# Shaping an antibody Fv against ferrous iron transport protein A

The target is bacterial ferrous iron transport protein A: MDRISIIDLKKGEQAVIVSHHGGRVFERRMSSLGLRPNAVIKKISSQLFRGPVTVQVGNSQVALGHGMARRIYVERIGNE

The starting Fv, with VH and VL each numbered sequentially: VH: EVQLQESGPSLVKPSQTLSLTCSVTGDDIDFDDLSWIRKFPGNKLEYMGYISYYGSTYYHPSLKSRISITRDTSKNQYYLQLNSVTTEDTATYYCARDRLRYWGQGTSVTVSS VL: DIVLTQSPATLSVTPGDSVSLSCRASQSVEIFLHWYQQKSHESPRLLIKYATVRVSGIPSRFSGSGSGTDFTLSINSVETEDFGMYFCQQSNGAPWTFGGGTKLEIK

In silico complex, binder last:
């Protein structure tokens, strides 16, 4: 169960955010949306052909453009 | 594959500064935080702190006044300084990355006069 | 600090036995409880993360369960290479803390 980008997470899967590949400014921005390290997320939707990705974090849904989503790395925690 | 190796003195006198180096090699290391952990005699493990891949640090509150974690990105080396050591700082010191998935071999440090 | 209490301190078994090791947290750590093995003269080896997720390359005889405050590491049919120390570690609250360990030894 190695770290993967949010892009590679399947619809309905839950995961823990482990890193942001964008430096301090990107990390602060993602954290302000609730997408900080140790946040538990669930992938709600994604679009083919590099469309936006929507994830559930806590009681909120956050839509991310492909460029941002690809820089967030997670580890799966199950959907079994 | 990721490899970590600790190095530094095995014996340090009380009141001196303990200085250790962690050398890291391997793929996909550019975005990982580097942590320091120590294991006391009697098998007690203590998480000491980390330095993020962009240079932010976190230190265990009990060590905050004495600890410094730094890095030299050009050498892929990370450094631990622990000031004003006492015999209670005698331990095996480890560096680790990828949220404590990959560990170095550890280096034994004795603090004694 | 969140205290992790591991029990028993020592567990003596014969290869082929199945065992359970306990880790109890002084307050909830949700799923952020991880298990390590450390054999003599080796570094800790991560076995299980997030209470239940086996790390790639870890044999299927290892499994984890629990959430909140009570966690279990199970080893089905202990092999001779499994003897050593086992630690739990929490990453829910700073500072991150480890349990005192359980020694798994041959009977």
């Amino acid at each position: 169960m190695d770290r993967i980008s949010i892009i590679d997470l399947k619809k309905g899967e839950q995961a823990v955010i482990v890193s942001h590949h964008g430096g301090r400014v990107f990390e602060r921005r993602m954290s302000s949306l609730g997408l900080r390290p140790n946040a538990v997320i669930k992938k709600i939707s994604s679009q083919l052909f590099r469309g936006p990705v929507t994830v559930q974090v806590g009681n909120s849904q956050v839509a991310l453009g492909h460029g941002m989503a690809r820089r967030i790395y997670v580890e799966r925690i199950g959907n079994e | 594959e990721v490899q970590l190796q600790e190095s530094g003195p095995s014996l340090v006198k009380p009141s001196q500064t303990l200085s250790l180096t962690c050398s890291v090699t391997g793929d996909d290391i550019d975005f990982d935080d580097l942590s320091w952990i120590r294991k006391f005699p009697g098998n007690k493990l203590e998480y000491m702190g980390y330095i993020s891949y962009y240079g932010s640090t976190y230190y265990h509150p009990s060590l905050k006044s004495r600890i410094s974690i730094t890095r030299d990105t050009s050498k892929n080396q990370y450094y631990l300084q622990l000031n004003s050591v006492t015999t209670e700082d005698t331990a095996t010191y480890y560096c680790a990355r990828d949220r404590l998935r990959y560990w170095g071999q550890g280096t034994s440090v004795t603090v004694s006069s | 600090d969140i205290v992790l209490t591991q029990s028993p301190a020592t567990l003596s078994v014969t290869p082929g036995d199945s065992v359970s090791l306990s880790c109890r947290a002084s307050q909830s750590v949700e799923i952020f409880l991880h298990w390590y093995q450390q054999k003599s003269h080796e570094s800790p080896r991560l076995l299980i993360k997030y209470a239940t997720v086996r790390v790639s390359g870890i044999p299927s005889r290892f499994s984890g369960s629990g959430s909140g405050t009570d966690f279990t590491l199970s080893i089905n049919s202990v092999e001779t290479e499994d003897f050593g120390m086992y630690f739990c570690q929490q990453s829910n609250g700073a500072p991150w803390t480890f349990g005192g360990g359980t020694k798994l030894e041959i009977k």

Every structure and outcome here is a model's prediction, and none comes from an experiment.

## The target's N-terminus, His21 and Asn38

Round 1 changes VH Asp98 to Tyr, which per the model probably enhances recognition of the target. The aspartate forms a salt bridge with target Arg3, but it also sits near the negative charge of target Glu75. The tyrosine instead rests against target Met1 and Arg3, while VH Tyr53 gains packing with target His20. Added surface contact and relief from repulsion plausibly outweigh the lost salt bridge. The substitution is kept.

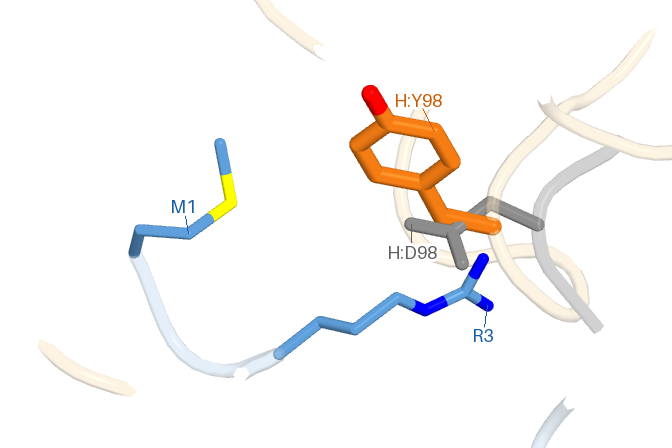
VH Asp98 to Tyr beside target Met1 and Arg3, with the old side chain gray, the new one orange and target residues blue. These views use one predicted model apiece and draw its polar contacts as dashes; the text goes by what most predictions agree on, which may be fewer bonds.

Round 2 combines VH Ile29 to Asp, VL Glu30 to Asn and VL Ser91 to Asn. Predicted binding strength is higher than for the best design so far. VH Asp29 hydrogen bonds to target His21, where the isoleucine had no lasting contact. VL position 30 stays off the target, and VL position 91 keeps its backbone hydrogen bond to target Asn38. The new bond may explain the gain, but no substitution can be credited alone. All three carry forward.

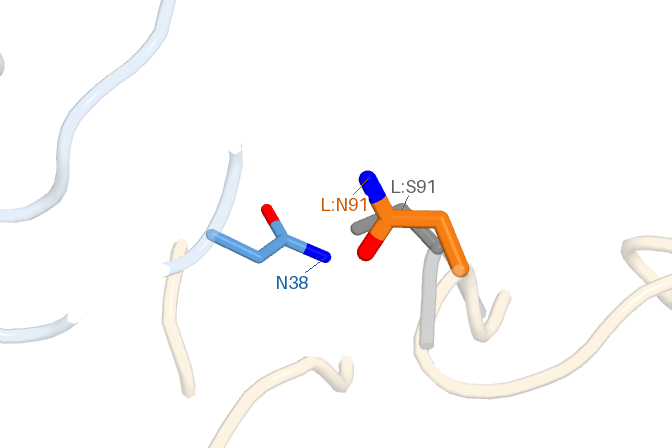
VL Ser91 to Asn beside target Asn38.

## Target Arg24 and the strand around Val18

Round 3 tries VH Ser56 to Asp, and the predicted binding verdict is neutral. The serine only grazes target Arg24, whereas the aspartate forms a salt bridge with it. Nearby, VH Tyr54 gains hydrogen bonds to target Gly23 and Arg24, but VH Tyr53 loses its hold on target His20 and Gly23. These shifts may cancel out. The serine stays.

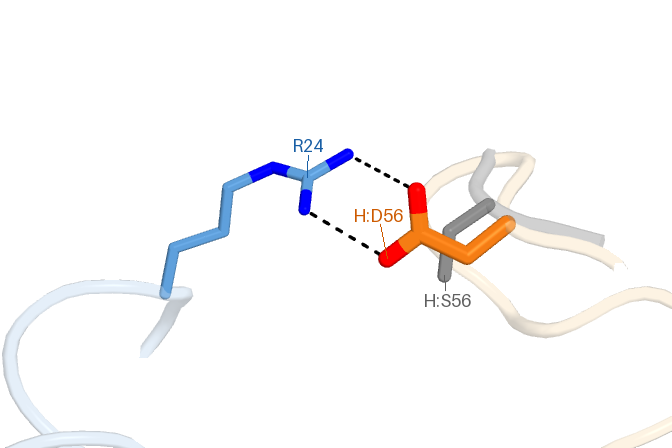
VH Ser56 to Asp beside target Arg24.

With VH Ser56 to Thr, VH Arg99 to Met and VL Asn91 to Pro in place, the round 4 binder is predicted to fall far below the best design so far. The threonine, like the serine, just brushes target Arg24. The methionine still lies against target Val18 but lacks the arginine's hydrogen bond to target Asn38, while the proline preserves the backbone bond to that residue. VH Tyr53 also lets go of target His20 and Gly23. Lost hydrogen bonds or a loop stiffened by proline could be responsible, and the set is dropped.

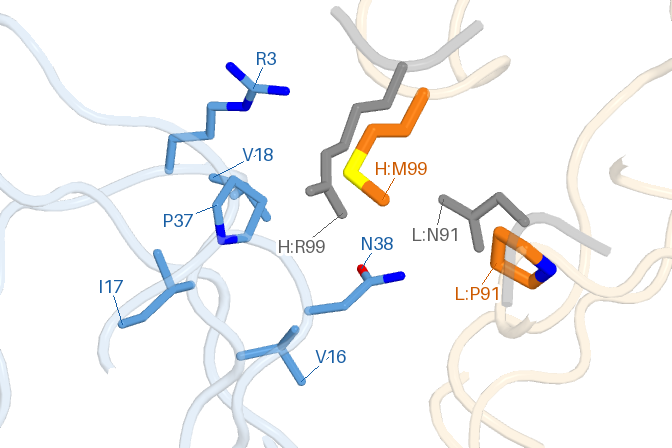
VH Arg99 to Met and VL Asn91 to Pro, with target residues including Arg3, Val18 and Asn38.

Round 5 makes VH Tyr98 to Asp, VH Arg99 to Tyr and VL Tyr50 to Arg. If I had to sum up the prediction, it'd be "much worse". The model cannot place this variant reliably, so its contacts are unknown. The set undoes round 1, removes the arginine that meets target Val18 and Asn38, and puts a charge where a ring covered target Val16 and Ile77. Any of these could hurt, and none is kept.

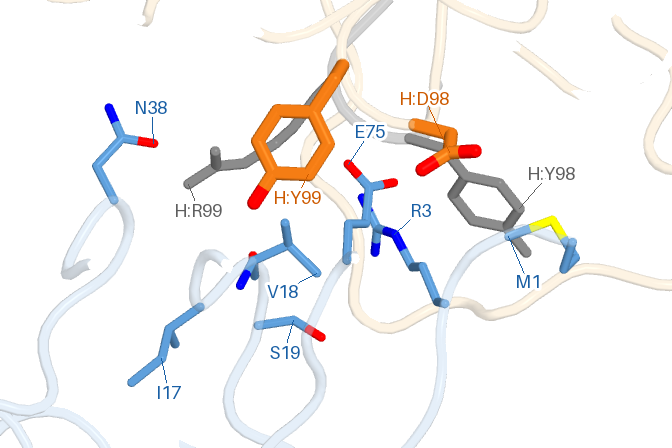
VH Arg99 to Tyr and VH Tyr98 to Asp, laid onto the earlier design's pose near target Met1, Arg3, Val18 and Asn38.

## The target's glycine loop and neighboring helix

Round 6 brings VH Phe31 to Trp, VH Tyr54 to Lys and VH Tyr102 to Lys. Per the model, they probably leave recognition of the target intact. The tryptophan extends the phenylalanine's contact with target His21 to Gly22. VH Lys54 gives up the tyrosine's packing against target Gly23 and Arg24 and its hydrogen bond to Glu27, and VH Lys102 loses touch with target Met1.

Other residues may compensate. VH Tyr53 trades its contacts with target His20 and Gly23 for a bond to Glu27, VH Arg99 bonds to the backbone of target Val18, and VH Arg101 pairs with target Glu75. The design stays as it was.

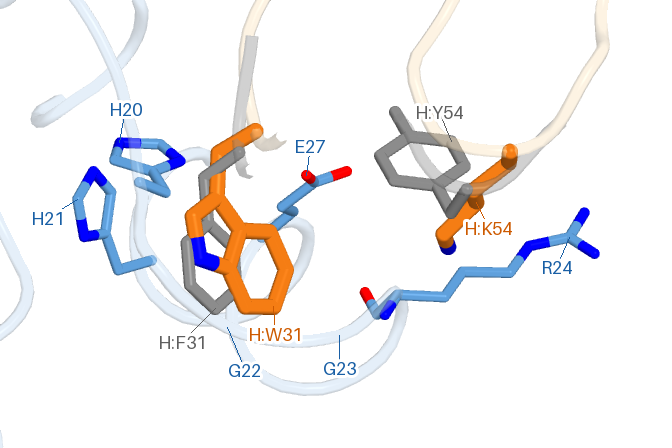
VH Phe31 to Trp and VH Tyr54 to Lys along target His20 through Arg24 and Glu27.

Round 7 tests VH Tyr53 to Glu, VH Arg99 to Leu and VL Ser56 to Glu. Computed binding strength is far lower than for the best design so far, and no dependable structure emerges. Beforehand, the tyrosine bonds to the backbone of target His20 and Gly23, the arginine bonds to target Asn38, and the serine skims target Asp2. Losing those bonds while placing an acid near another acid is a plausible cause. The set is discarded.

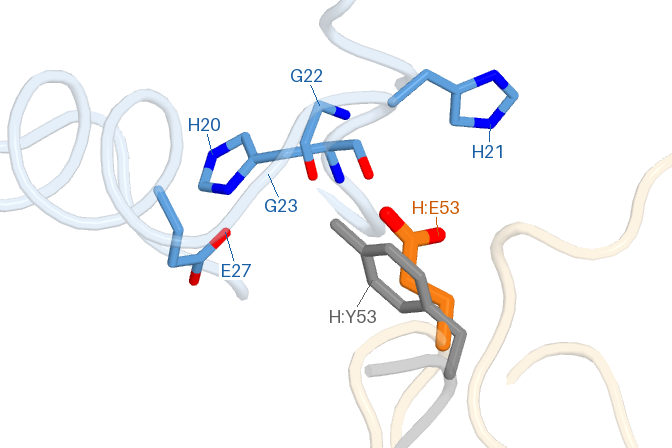
VH Tyr53 to Glu with target His20 through Gly23 and Glu27.

Looking at round 8, VH Ser56 to Glu, the modelled binding verdict is neutral. The longer side chain turns a glancing contact with target Arg24 into packing and a salt bridge. As in round 3, the pairing earns nothing overall, perhaps because both charges are about as well served by water. The serine remains.

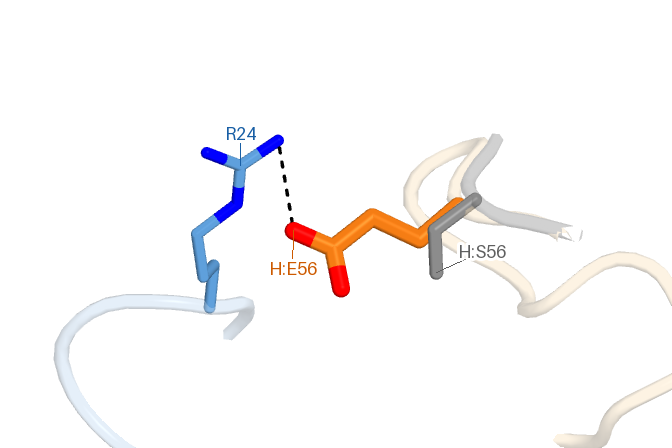
VH Ser56 to Glu beside target Arg24.

## The strand surface at target Val16, Glu75 and Ile77

With VH Asp29 to Asn, VL Phe32 to Tyr and VL Tyr50 to Phe, the round 9 binder is expected to underperform the best design so far. VH Asn29 loses the hydrogen bond to target His21. VL Tyr32 gains one to the backbone of target Asn38 but stops packing against target Val16. VL Phe50 still covers target Val16 and Ile77, yet without a hydroxyl it cannot bond to Glu75. The lost interactions may outweigh the gains, and nothing carries forward.

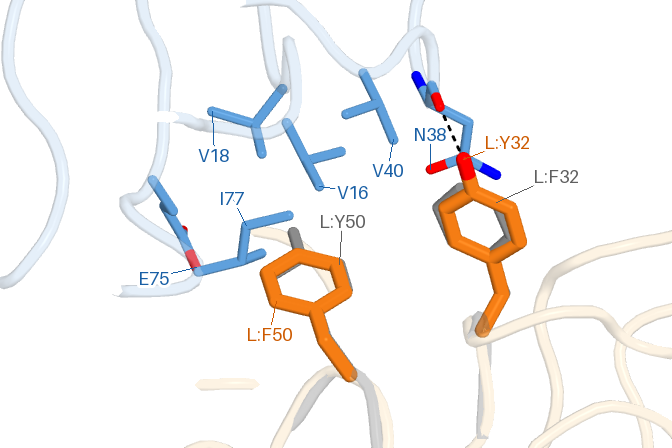
VL Tyr50 to Phe and VL Phe32 to Tyr, with target residues including Val16, Asn38, Glu75 and Ile77.

Round 10 pairs VH Tyr102 to Glu with VL Tyr50 to Asn. In short, the predicted result is far worse. The variant has no trustworthy docked position, so only the old contacts offer clues: VH Tyr102 leans on target Met1, and VL Tyr50 on target Val16, Glu75 and Ile77. Smaller polar side chains are probably poor replacements for rings on these largely nonpolar surfaces. Both tyrosines stay.

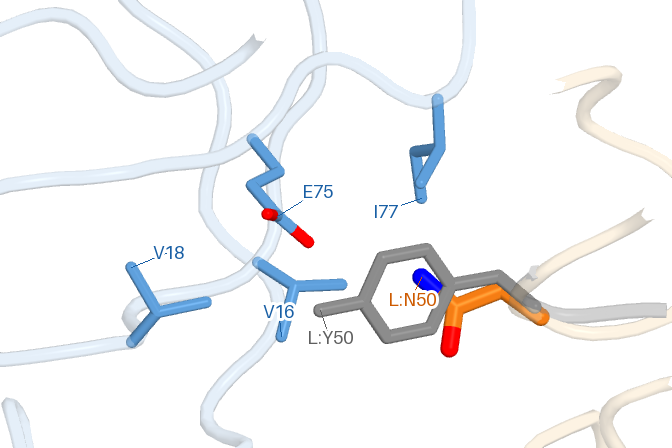
VL Tyr50 to Asn, laid onto the earlier design's pose near target Val16, Val18, Glu75 and Ile77.

## The charges at target Arg3 and Glu27

Round 11 makes VH Asp32 to Trp and VL Val55 to His, which the model suggests leave recognition about unchanged. The tryptophan replaces a salt bridge to target Arg3 with packing, and the histidine just reaches target Asp2, where the valine had no stable contact. Target Glu75 switches its salt bridge from VL Lys49 to VH Arg101. These look like even trades, and neither substitution is adopted.

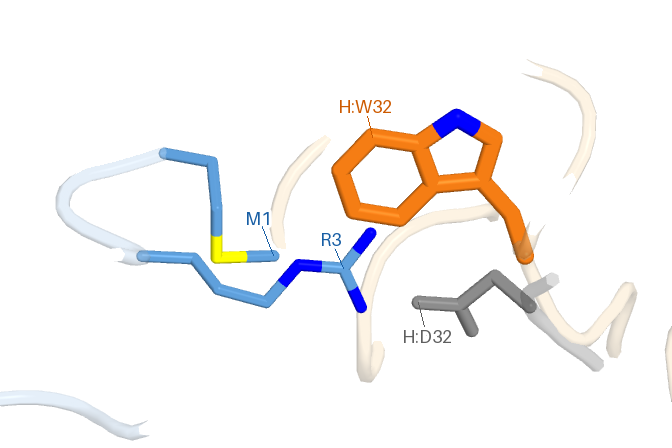
VH Asp32 to Trp beside target Met1 and Arg3.

Round 12 makes VH Asp32 to Gly and VH Ser52 to Lys. Modelled binding strength is higher than for the best design so far. The glycine gives up the salt bridge to target Arg3, while the lysine forms one with target Glu27, which the serine did not reach. The new pair is a likely contributor, although glycine's flexibility could also help its loop settle. Both substitutions are kept.

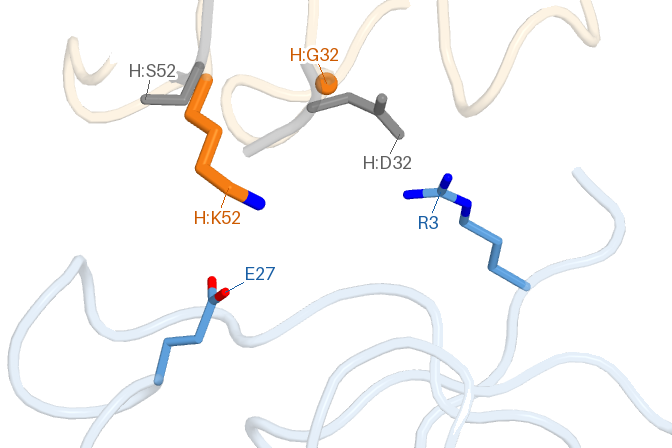
VH Asp32 to Gly and VH Ser52 to Lys with target Arg3 and Glu27.

## The aromatic contacts of VL and VH

For round 13, VL Tyr50 to Ile, the computed binding verdict is unfavorable. The tyrosine lies across target Val16, Glu75 and Ile77 and hydrogen bonds to Glu75. The isoleucine makes only faint contact with target Val16, Arg76 and Ile77. Because this substitution comes alone, it shows that the position matters in the model. Hydrophobicity seems insufficient without the ring's reach and its hydroxyl, so the tyrosine stays.

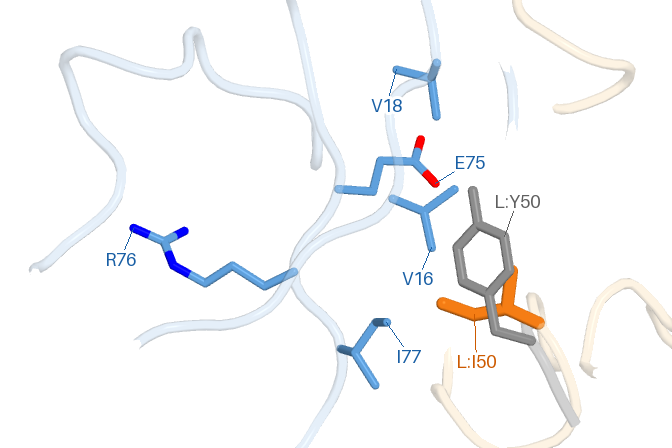
VL Tyr50 to Ile among target Val16, Val18, Glu75, Arg76 and Ile77.

With VH Tyr53 to Asp, VH Tyr54 to Asp and VL Phe32 to Tyr in place, the round 14 binder is predicted to trail the best design so far. VH Asp53 loses the bonds to the backbone of target His20, Gly22 and Gly23. VH Asp54 loses the ring's packing and sets a negative charge beside target Glu27, formerly a hydrogen bond partner. VL Tyr32 keeps its packing and adds a bond to the backbone of target Asn38, so the aspartates are the likelier cause. All three are dropped.

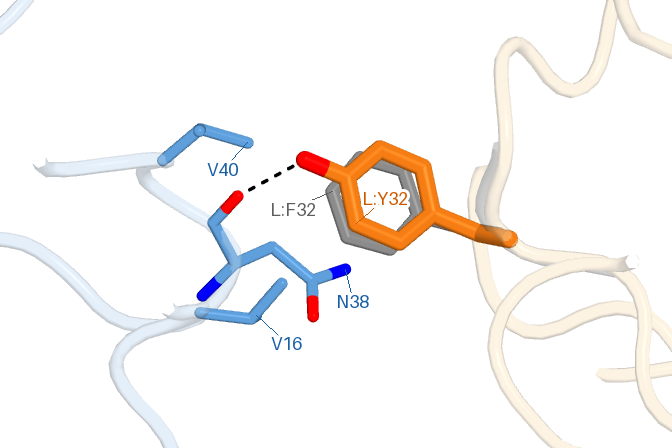
VL Phe32 to Tyr with target Val16, Asn38 and Val40.

## From target Val18 and Asn38 to His20 and Glu75

Round 15 combines VH Asp33 to Pro with VH Arg99 to Gly. In a word, the prediction is "worse". Neither residue at VH position 33 steadily touches the target. The glycine forfeits the arginine's contacts with target Val18 and Asn38, and VH Tyr53 loses contacts with target His20 and Gly23. The cost could come from the missing arginine or from proline reshaping the nearby loops. Neither is kept.

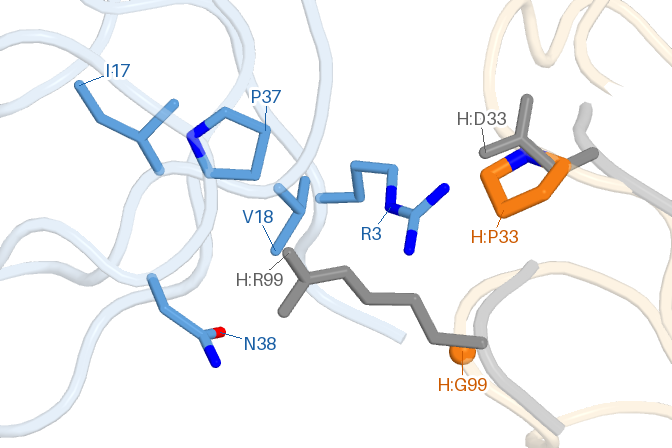
VH Arg99 to Gly and VH Asp33 to Pro, with target residues including Arg3, Val18 and Asn38.

Round 16 tries VH Tyr53 to Ser and VL Lys49 to Leu. Per the model, the pair probably impairs recognition of the target. The serine no longer reaches the target's glycine loop. The leucine, at a framework position, loses the lysine's salt bridges to target Asp2 and Glu75. VH Arg101 picks up a bridge to target Glu75, apparently without making up the difference. The pair is set aside.

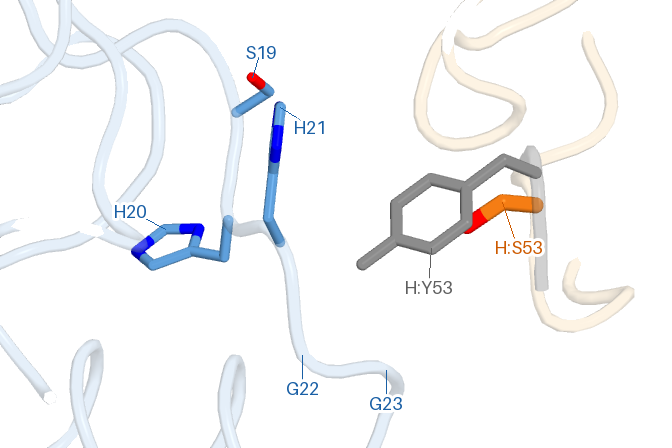
VH Tyr53 to Ser beside target Ser19 through Gly23.

Round 17 brings VH Ser56 to Asp, VH Arg99 to Gly and VL Gly93 to Glu. Predicted binding strength seems level with the best design so far. The aspartate gains packing and a salt bridge with target Arg24, VH Gly99 again gives up target Val18 and Asn38, and VL position 93 stays clear of the target. Either the gain offsets the loss, or the arginine matters less than its contacts suggest. The set is not adopted.

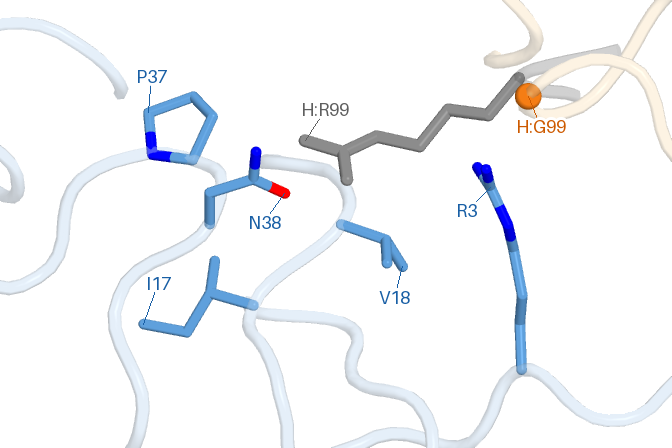
VH Arg99 to Gly near target Arg3, Ile17, Val18, Pro37 and Asn38.

## The whole interface

The best design overall comes from round 12 and is predicted to bind far better than the start. It carries VH Ile29 to Asp, VH Asp32 to Gly, VH Ser52 to Lys, VH Asp98 to Tyr, VL Glu30 to Asn and VL Ser91 to Asn.

Its sequence is: VH: EVQLQESGPSLVKPSQTLSLTCSVTGDDDDFGDLSWIRKFPGNKLEYMGYIKYYGSTYYHPSLKSRISITRDTSKNQYYLQLNSVTTEDTATYYCARYRLRYWGQGTSVTVSS VL: DIVLTQSPATLSVTPGDSVSLSCRASQSVNIFLHWYQQKSHESPRLLIKYATVRVSGIPSRFSGSGSGTDFTLSINSVETEDFGMYFCQQNNGAPWTFGGGTKLEIK

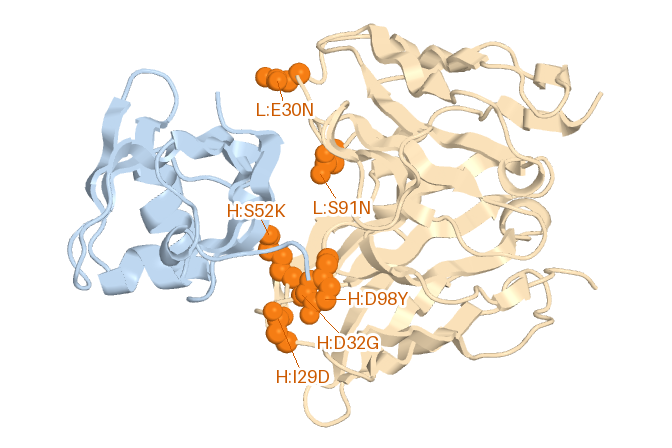
The final complex, with the target pale blue, the binder pale orange and side chains that differ from the start as orange spheres.

The predictions favor tyrosines spread across the site. The clearest evidence is for VH Tyr98 against target Met1 and Arg3, and for VL Tyr50, which covers target Val16 and Ile77 while bonding to Glu75. Grouped substitutions also support VH Tyr53, which bonds to the backbone of the target's glycine loop. VH Phe31, VH Tyr54 and VL Phe32 add aromatic packing, though the first two can be replaced together at no predicted cost.

Around these rings, the predictions favor positive side chains facing the target's acids: VH Lys52 at Glu27, VH Arg101 at Asp2, and VL Lys49 at Asp2 and Glu75, none of them tested alone. Target Asn38 takes hydrogen bonds from the VL Asn91 backbone and from VH Arg99, a sensible default that is not indispensable.

Acids facing the target's arginines offer less. A salt bridge to target Arg24 brings no predicted gain by itself, and the design improves in rounds that remove bridges to target Arg3. The predictions argue against replacing VL Tyr50 and, less directly, against shrinking VH Tyr53, putting an acid beside target Glu27 or Glu75, or introducing proline at VH position 33 or VL position 91.